# Shaping a nanobody against an ABM domain-containing protein

The starting design is a 125-residue nanobody set against helices and loops of its target, an ABM domain-containing protein from the Terrabacteria group. All structures here are computed, and every statement about binding is inferred from them rather than measured.

Target sequence: MAIAIIADVPGQTKEGYEQTIRLLGDALKEAHGFIMHFSYPVEGGWHVVEVWESSRDAAEWFARHVHPNLPPDIKPERHVQELHTLIRR

Starting nanobody: QVQLQESGGGLVQAGGSLRLSCAASGGRDNLNIVGWFRQAPGKEREFVAASVPLFGKRYYADSVRGRFTISRDNAKNTVYLEMNSLKPEDTAVYYCAAKRLGAKGFKEVDKYEFWGQGTQVTVSS

This is the structural model for those sequences.
């Protein structure tokens, strides 16, 4: 079942987000089960939305590429949402 | 394999400024943490600052916070240390170093795999 990851990243900046995408973006595009990623600024941080084929695929990506490298003062608040409908081009 | 070369050291009067550069080469090192360390005569090599690329975070030793700024130019694969309001106690050989993935241990000398040769910074009173 396709899912969305909805993440709030308190304290993240445009520069910090762009650096992160520069470093991980190519690997993310190649990740098993990855469908899409988009983001936008919010007050006091950054909001990220991803769509994945499964929550397992999203969790494995996060555990392998993000979690071991988290700076001590960055604590993303992630929510998993099962998708009822996914329409894509 | 990563190779690091520091530059920008020299002699400066107290209150002055210097900018150190750490040029990296040797493959794809975008996920490397780059740290600056320094060693004064008769002392252990100590942490100064680190650039943690994931999430764009920067960290400083208490003794330099507010005076030193670490920055990164990805196009040139170079990390800088801007040192302002320099004091005689900042006199040391400054080393840049790189470690692979994992933000833990970025203040610990023994966690860094690659080191530059060092550049002397001397601050006269």
């Amino acid at each position: 079942m396709a899912i969305a990851i909805i993440a709030d990243v308190p304290g993240q900046t445009k520069e910090g987000y762009e650096q992160t995408i520069r470093l991980l973006g190519d690997a993310l595009k190649e990740a098993h089960g990855f469908i899409m990623h988009f983001s936008y600024p919010v007050e006091g941080g950054w909001h990220v939305v991803e769509v994945w084929e499964s929550s397992r695929d999203a969790a494995e990506w996060f555990a392998r590429h993000v979690h071991p490298n988290l700076p001590p003062d960055i604590k993303p608040e992630r929510h998993v949402q099962e998708l009822h409908t996914l329409i894509r081009r | 394999q990563v190779q690091l070369q520091e530059s920008g050291g020299g002699l400066v009067q107290a209150g002055g400024s210097l900018r150190l550069s750490c040029a990296a080469s040797g493959g794809r090192d975008n996920l490397n943490i780059v740290g600056w360390f320094r060693q004064a005569p008769g002392k252990e090599r100590e942490f100064v600052a680190a650039s943690v690329p994931l999430f764009g975070k920067r960290y400083y030793a208490d003794s330099v916070r507010g005076r030193f700024t670490i920055s990164r130019d990805n196009a040139k694969n170079t990390v800088y240390l801007e040192m302002n309001s320099l004091k005689p106690e900042d006199t040391a050989v400054y080393y840049c170093a790189a470690k692979r993935l994992g933000a833990k241990g970025f203040k610990e000398v023994d966690k860094y795999e690659f080191w530059g040769q060092g550049t002397q910074v001397t601050v006269s009173s």

Numbering runs sequentially along each chain, without an antibody scheme. The binder's CDR1 rests on target Leu23, and its CDR3 reaches target Asn69 and Pro72. CDR2 spans the site, from the target helix bearing Thr20 to the loop running from Leu70 to Ile74. Each variant mutates the binder and is compared with the incumbent, the best design so far.

1. What happens with Leu101Tyr and Ala103Leu, when Leu101 packs against target Asn69 and Ala103 grazes the stretch from Pro68 to Pro71? Predicted affinity decreases, and the starting design stays. No reliable pose emerges. Both side chains grow, so crowding is plausible, though neither can be singled out.

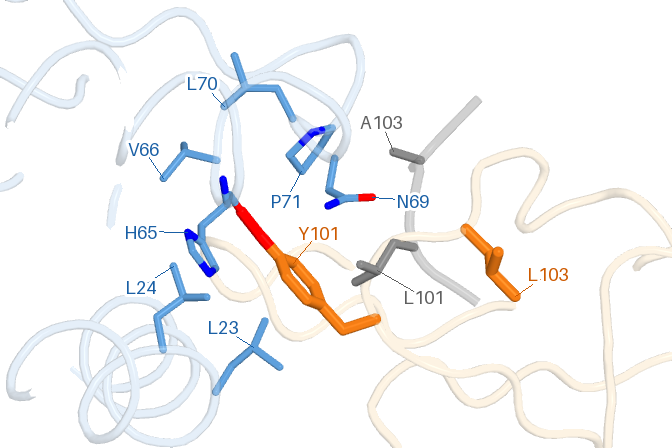
Leu101Tyr and Ala103Leu near target Leu23, Asn69 and Pro71, with old side chains gray, new ones orange and target residues blue. Each close-up shows one of several predicted models, with close polar atoms joined by dashes; the description keeps to bonds found in a majority of the models.

2. Val52 in CDR2 only brushes target Pro71; how does Val52Tyr fare? Predicted affinity increases, making this variant the incumbent. Tyr52 lies against target Pro71 and Pro72, although binder Pro53 loses its packing on target Leu23. Aromatic rings stack well on proline, and tyrosine probably covers a surface that valine is too short to reach.

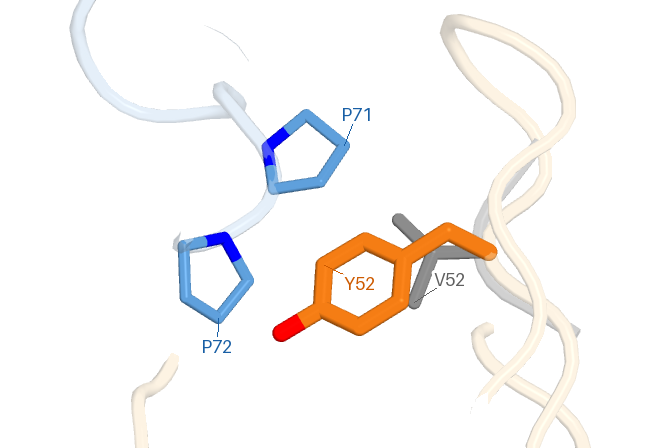
Val52Tyr with target Pro71 and Pro72.

3. Gly102 hydrogen-bonds through its backbone to target Asn69, and Phe106 rests on target Pro72. What follows from Gly102Tyr with Phe106Val? Predicted affinity decreases sharply, and the complex cannot be placed with confidence. Added bulk at 102, the missing ring at 106, or both could be responsible.

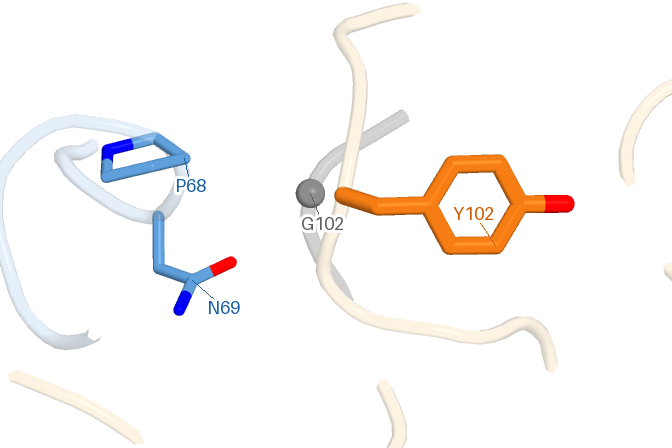
Gly102Tyr with target Pro68 and Asn69.

4. What do Asn30Val and Lys57Arg do, given that Asn30 skims target Leu23 while Lys57 packs against target Pro71 and Ile74 and forms a salt bridge with Asp73? The pair decreases predicted affinity. Arg57 keeps the lysine's contacts, and Val30 makes no lasting ones. So small a change in contacts leaves the result unexplained.

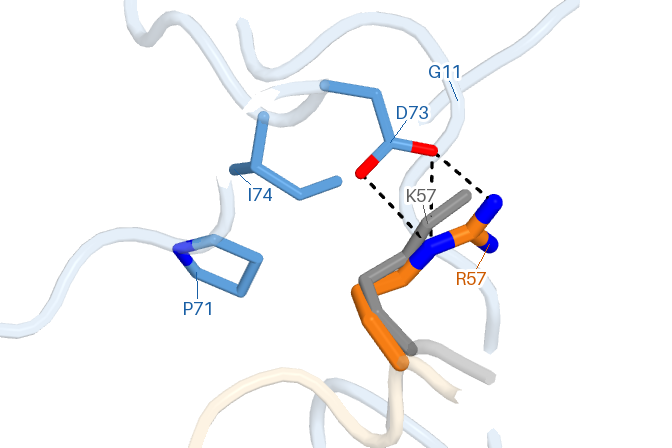
Lys57Arg with target Pro71, Asp73 and Ile74.

5. Phe55 sits among target Val66, Leu70, Pro71 and Ile74, its backbone bonded to Thr20, and Leu101 touches target Asn69. How does the design respond to Phe55Ser and Leu101Thr? There is a large decrease in predicted affinity, with no dependable pose. Serine would leave a hydrophobic pocket unfilled, a likely cost, but the shorter residue at 101 may contribute.

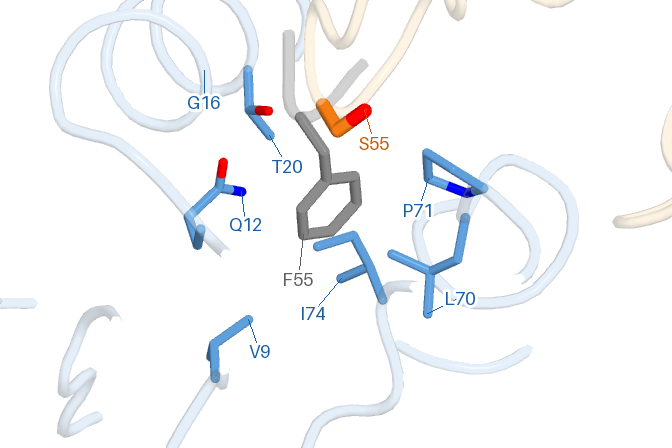
Phe55Ser with target Val9, Thr20, Leu70, Pro71 and Ile74.

6. What is the effect of Gly102Arg alone, at the glycine whose backbone bonds to target Asn69? Predicted affinity decreases, and the Val52Tyr design remains the incumbent. The pose becomes uncertain, so no contacts explain the loss. This version of the binder may not accommodate a long side chain there.

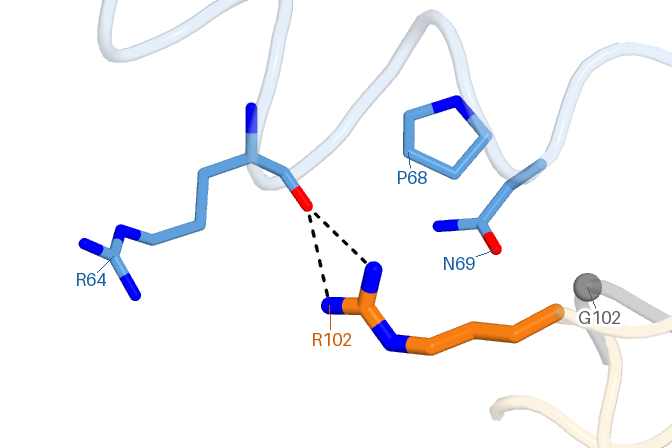
Gly102Arg with target Arg64, Pro68 and Asn69.

7. Leu54 nestles against target Thr20, Leu23, Leu24 and Asn69, while Phe106 covers target Pro72. Where do Leu54Ser and Phe106Asn lead? Predicted affinity decreases steeply, and no convincing pose remains. Both mutations trade hydrophobic packing for a smaller polar group, which probably suits these surfaces poorly, though their shares cannot be separated.

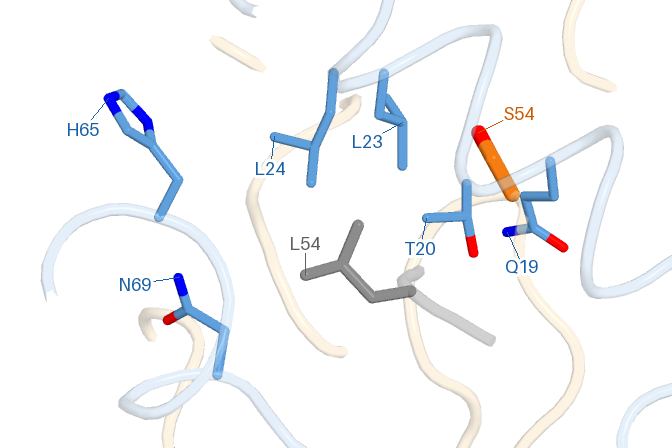
Leu54Ser, overlaid on the earlier design's pose, with target Thr20, Leu23, Leu24 and Asn69.

8. How does Phe106Leu by itself affect the contact with target Pro72? Predicted affinity decreases, although Leu106 still touches that proline. Binder Tyr52 leaves Pro72 and hydrogen-bonds to the backbone of target Asn69 and Leu70, while binder Gly102 loses its bond to Asn69. This single mutation suggests that the ring at 106 offers more than hydrophobicity, perhaps a flat face that steadies the neighboring contacts.

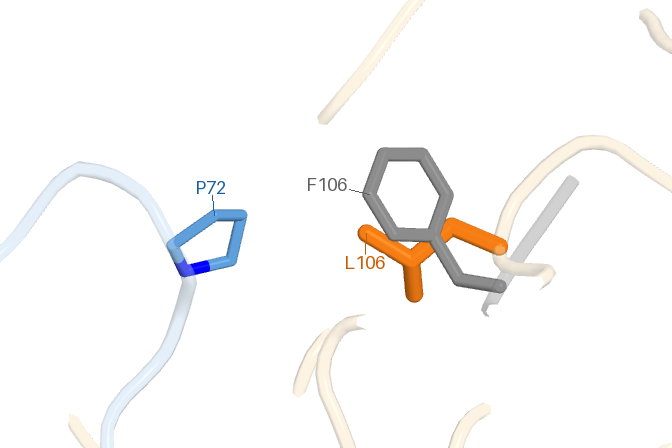
Phe106Leu with target Pro72.

9. Asn32 has no stable contact with the target, and Phe106 lies on target Pro72. What comes of Asn32Pro with Phe106Pro? A large decrease in predicted affinity follows, without a trustworthy pose. Losing the ring again is a plausible cause, and either proline could also distort its loop.

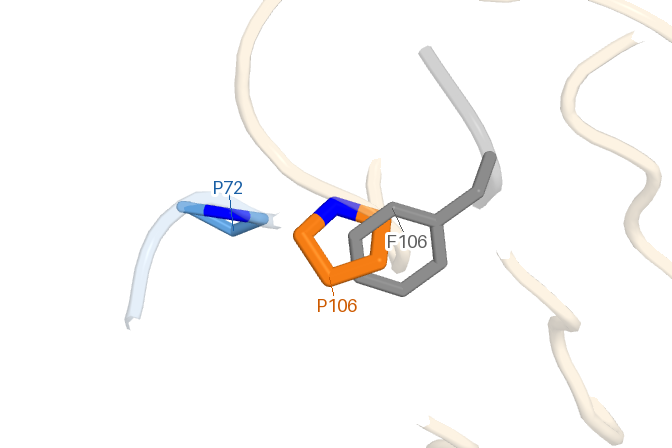
Phe106Pro with target Pro72.

10. Ile33 makes no regular target contact, and the backbone of Pro53 bonds to target Gln19. What about Ile33Leu with Pro53Ala? Predicted affinity increases, and both mutations join Tyr52 in the new incumbent. Ala53 packs against target Leu23 and forms a backbone-to-backbone hydrogen bond with Thr20. Binder Asn32 now engages target Leu23 and Asn69, while binder Leu31 and Phe55 shed some packing. Removing proline may let CDR2 settle against the helix, but Leu33, still out of contact, could help indirectly.

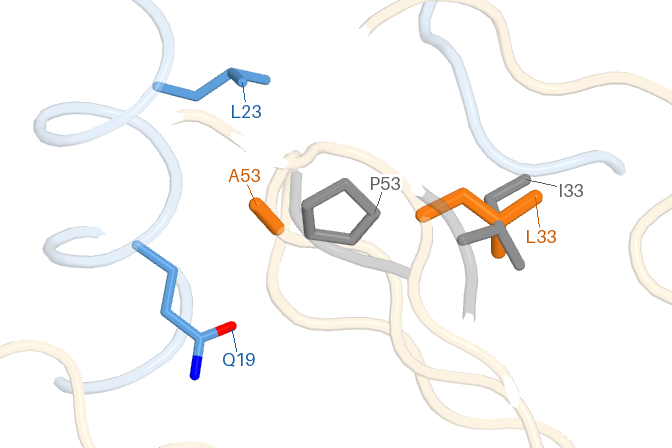
Pro53Ala and Ile33Leu with target Gln19 and Leu23.

11. Gly56 lightly touches target Gly16 and Gln19, while Tyr59 lies along target Pro71, Pro72 and Asp73 and hydrogen-bonds to the aspartate. How do Gly56His and Tyr59Leu compare? They decrease predicted affinity. Leu59 keeps only Pro72, His56 merely grazes target Gln12 and Thr13, and binder Phe55 loses its bond to target Thr20. The missing tyrosine ring and hydroxyl may matter, as may the loss of glycine's flexibility.

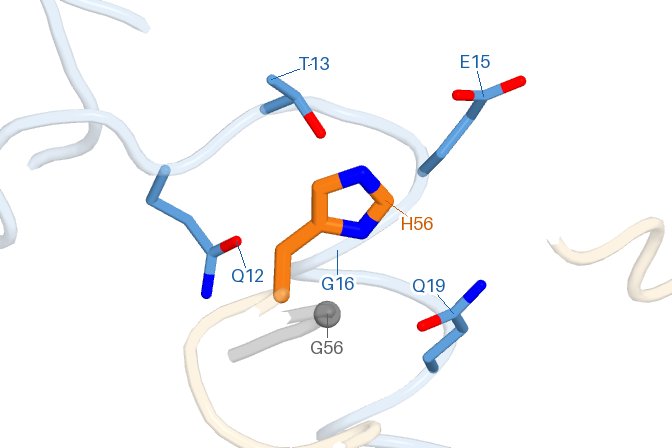
Gly56His with target Gln12, Thr13, Gly16 and Gln19.

12. Asn32 touches target Leu23 and Asn69 and bonds to the latter's backbone; Ala53 meets target Thr20 and Leu23. What results from Asn32Ser and Ala53Asn? Predicted affinity decreases. Ser32 bonds to Asn69 but leaves Leu23, and Asn53 keeps Leu23 while bonding to target Gln19 instead of Thr20. Binder Leu54 loses target Leu70 and Pro71. The new polar contacts apparently fail to repay what is lost.

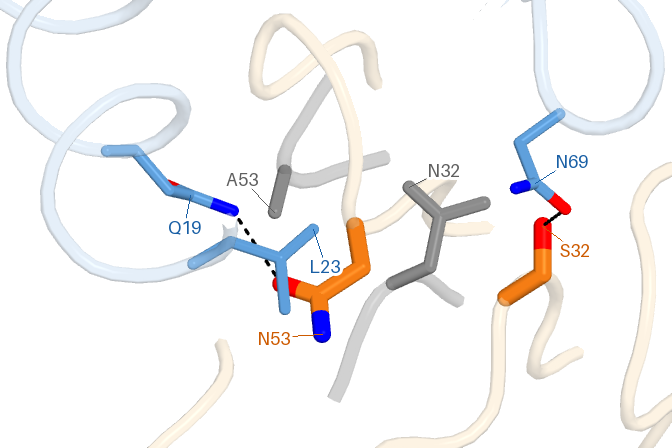
Ala53Asn and Asn32Ser with target Gln19, Leu23 and Asn69.

13. Gly102 still bonds to target Asn69, so what does Gly102Arg do in the present incumbent? Predicted affinity is essentially unchanged, and the mutation is not kept. Arg102 preserves the backbone bond, while binder Asn32 and Ala103 stop packing against Asn69. The contrast with variant 6 suggests that tolerance for arginine depends on the rest of the binder.

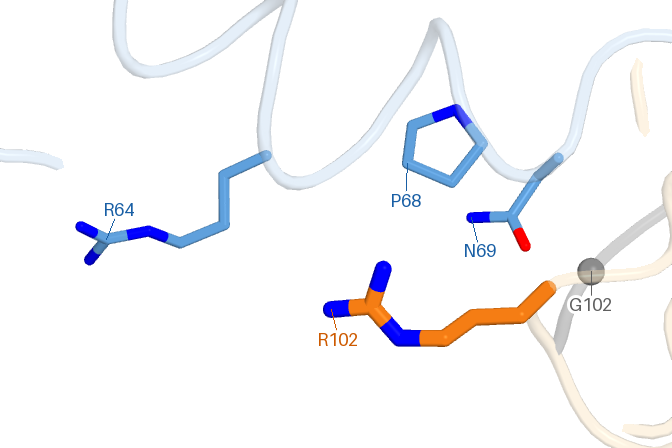
Gly102Arg beside target Arg64, Pro68 and Asn69.

14. Asp29 has no persistent target contact, whereas Asn32 packs against target Leu23 and Asn69 and bonds to the Asn69 backbone. How do Asp29Phe and Asn32Pro turn out? The variant shows a decrease in predicted affinity. Pro32 retains the packing but cannot donate a hydrogen bond, and Phe29 finds no partner. Either the lost bond or an unused hydrophobic ring could be the cost.

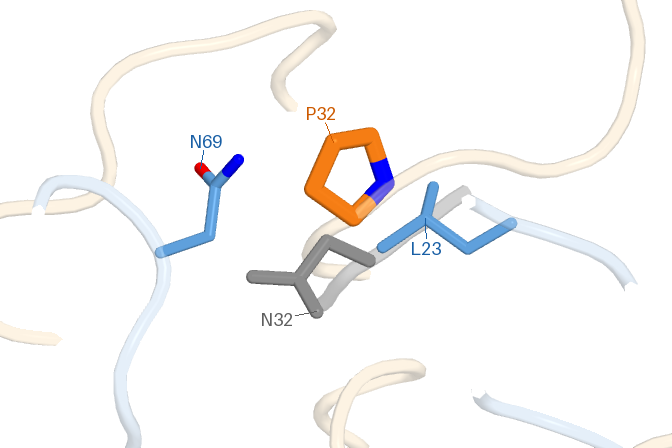
Asn32Pro with target Leu23 and Asn69.

15. Ala53 bonds to target Thr20 and touches Leu23, and Arg58 forms a salt bridge with target Glu15. What changes with Ala53Gly and Arg58Trp? Predicted affinity decreases greatly. Gly53 retains only a backbone bond, now to target Gln19, Trp58 makes no consistent contact, and binder Asn32 and Leu54 lose packing. Removing the methyl group and the charge pair together probably loosens the hold on the helix.

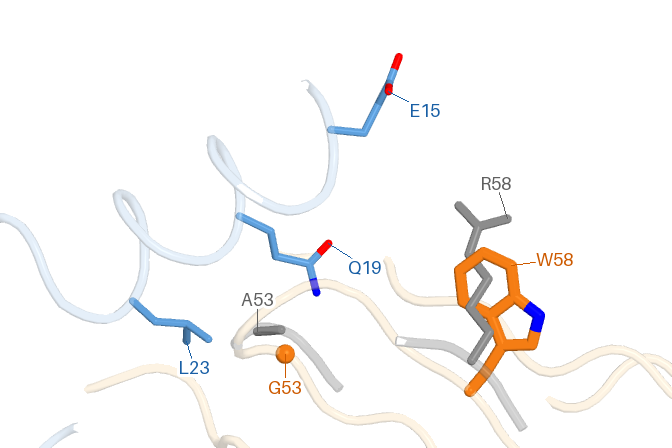
Ala53Gly and Arg58Trp with target Glu15, Gln19 and Leu23.

16. Tyr52 covers target Pro71 and Pro72, while Ala103 packs against target Asn69 and Leu70 and shares a backbone bond with Pro68. What is the result of Tyr52Asp with Ala103Thr? Predicted affinity decreases markedly, leaving no well-defined pose. A short, charged side chain is a poor match for proline rings, which fits variant 2, though Thr103 may add to the loss.

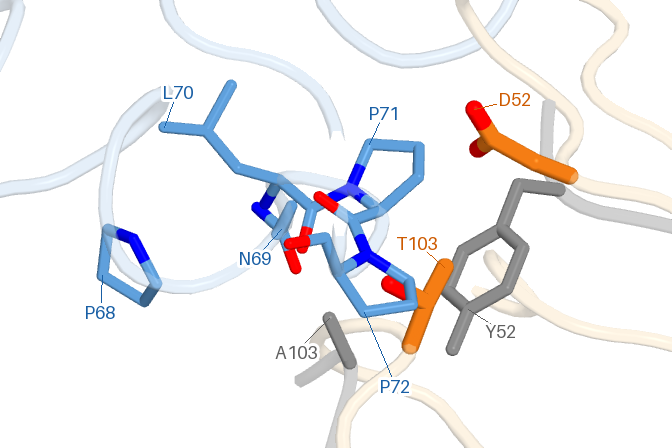
Ala103Thr and Tyr52Asp, overlaid on the earlier design's pose, with target Pro68, Asn69, Pro71 and Pro72.

17. What does Ala103Met do alone, where alanine meets target Pro68, Asn69 and Leu70? It decreases predicted affinity. Met103 only brushes Pro68, giving up the backbone bond and the packing, and binder Asn74 loses a bond to target Arg22. A long side chain probably keeps this part of CDR3 from approaching closely.

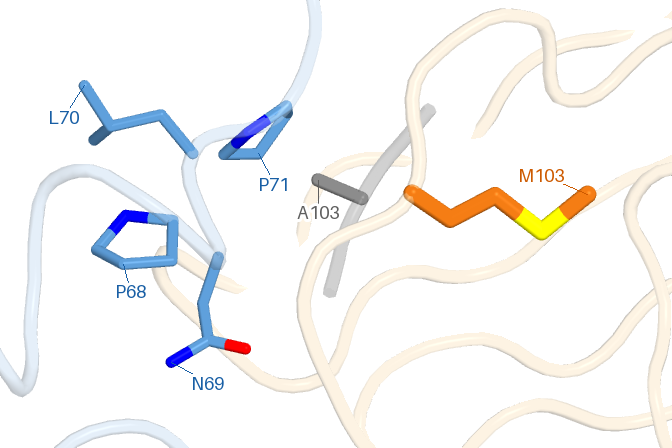
Ala103Met with target Pro68, Asn69, Leu70 and Pro71.

18. With Gly102 bonded to target Asn69 and Ala103 against target Pro68, Asn69 and Leu70, how does Gly102Arg fare alongside Ala103Pro? Predicted affinity increases, and the variant becomes the incumbent. Arg102 keeps the backbone bond and packs against Pro68, while Pro103 touches the target only lightly. Binder Tyr52 gains target Leu70 and binder Leu101 gains target Leu23, although binder Asn32 stops packing on Asn69. Since arginine alone is neutral in variant 13, proline makes the difference in this pairing, perhaps by stiffening CDR3 in a shape that positions its neighbors.

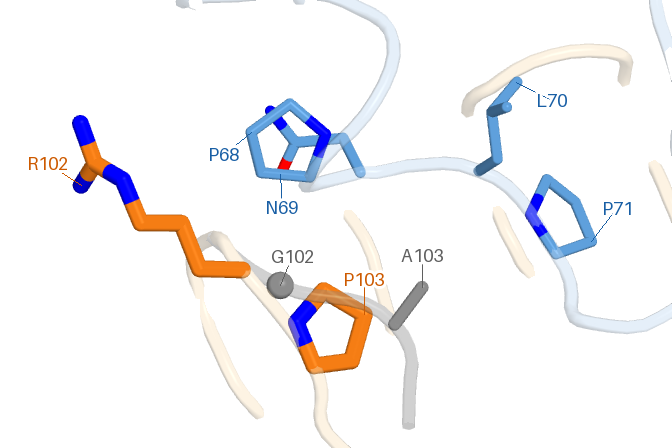
Gly102Arg and Ala103Pro with target Pro68, Asn69, Leu70 and Pro71.

Variant 18 is the best design overall, carrying Ile33Leu, Val52Tyr, Pro53Ala, Gly102Arg and Ala103Pro. Its predicted affinity is far higher than the starting design's, and its interface is modelled with confidence.

Final nanobody: QVQLQESGGGLVQAGGSLRLSCAASGGRDNLNLVGWFRQAPGKEREFVAASYALFGKRYYADSVRGRFTISRDNAKNTVYLEMNSLKPEDTAVYYCAAKRLRPKGFKEVDKYEFWGQGTQVTVSS

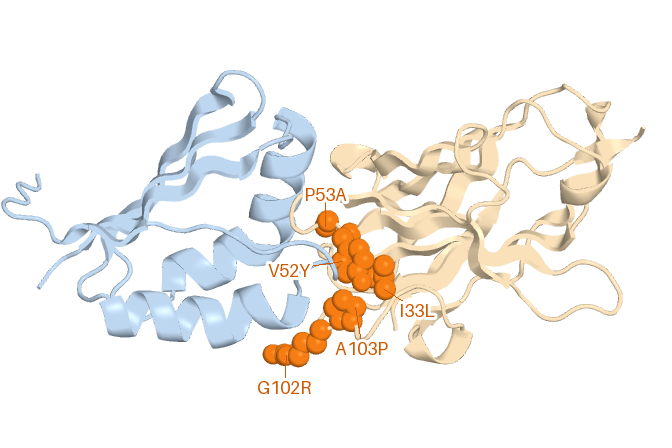
The whole final complex, with the target pale blue, the binder pale orange and side chains that differ from the start as orange spheres.

For this target, the predictions favor aromatic cover over its proline-rich loop: binder Tyr52 on target Leu70, Pro71 and Pro72, binder Phe106 on Pro72, and binder Tyr59 along both prolines with a hydrogen bond to Asp73. They also favor a hydrophobic center, with binder Leu54 against target Thr20, Asn69 and Leu70, and binder Phe55 among target Val9, Leu70, Ile74 and Pro76. Binder Lys57 borders this patch, and binder Leu101 touches target Leu23.

Around that center, the preferred binder has alanine at 53, asparagine at 32 to bond with the backbone of target Asn69, and Arg102 paired with Pro103 beside target Pro68. The predictions argue against giving up the ring at binder position 106 or placing a long side chain at 103. More tentatively, since these mutations come only in pairs, they discourage small polar residues at 52, 54 and 55 and the removal of Arg58 or Tyr59.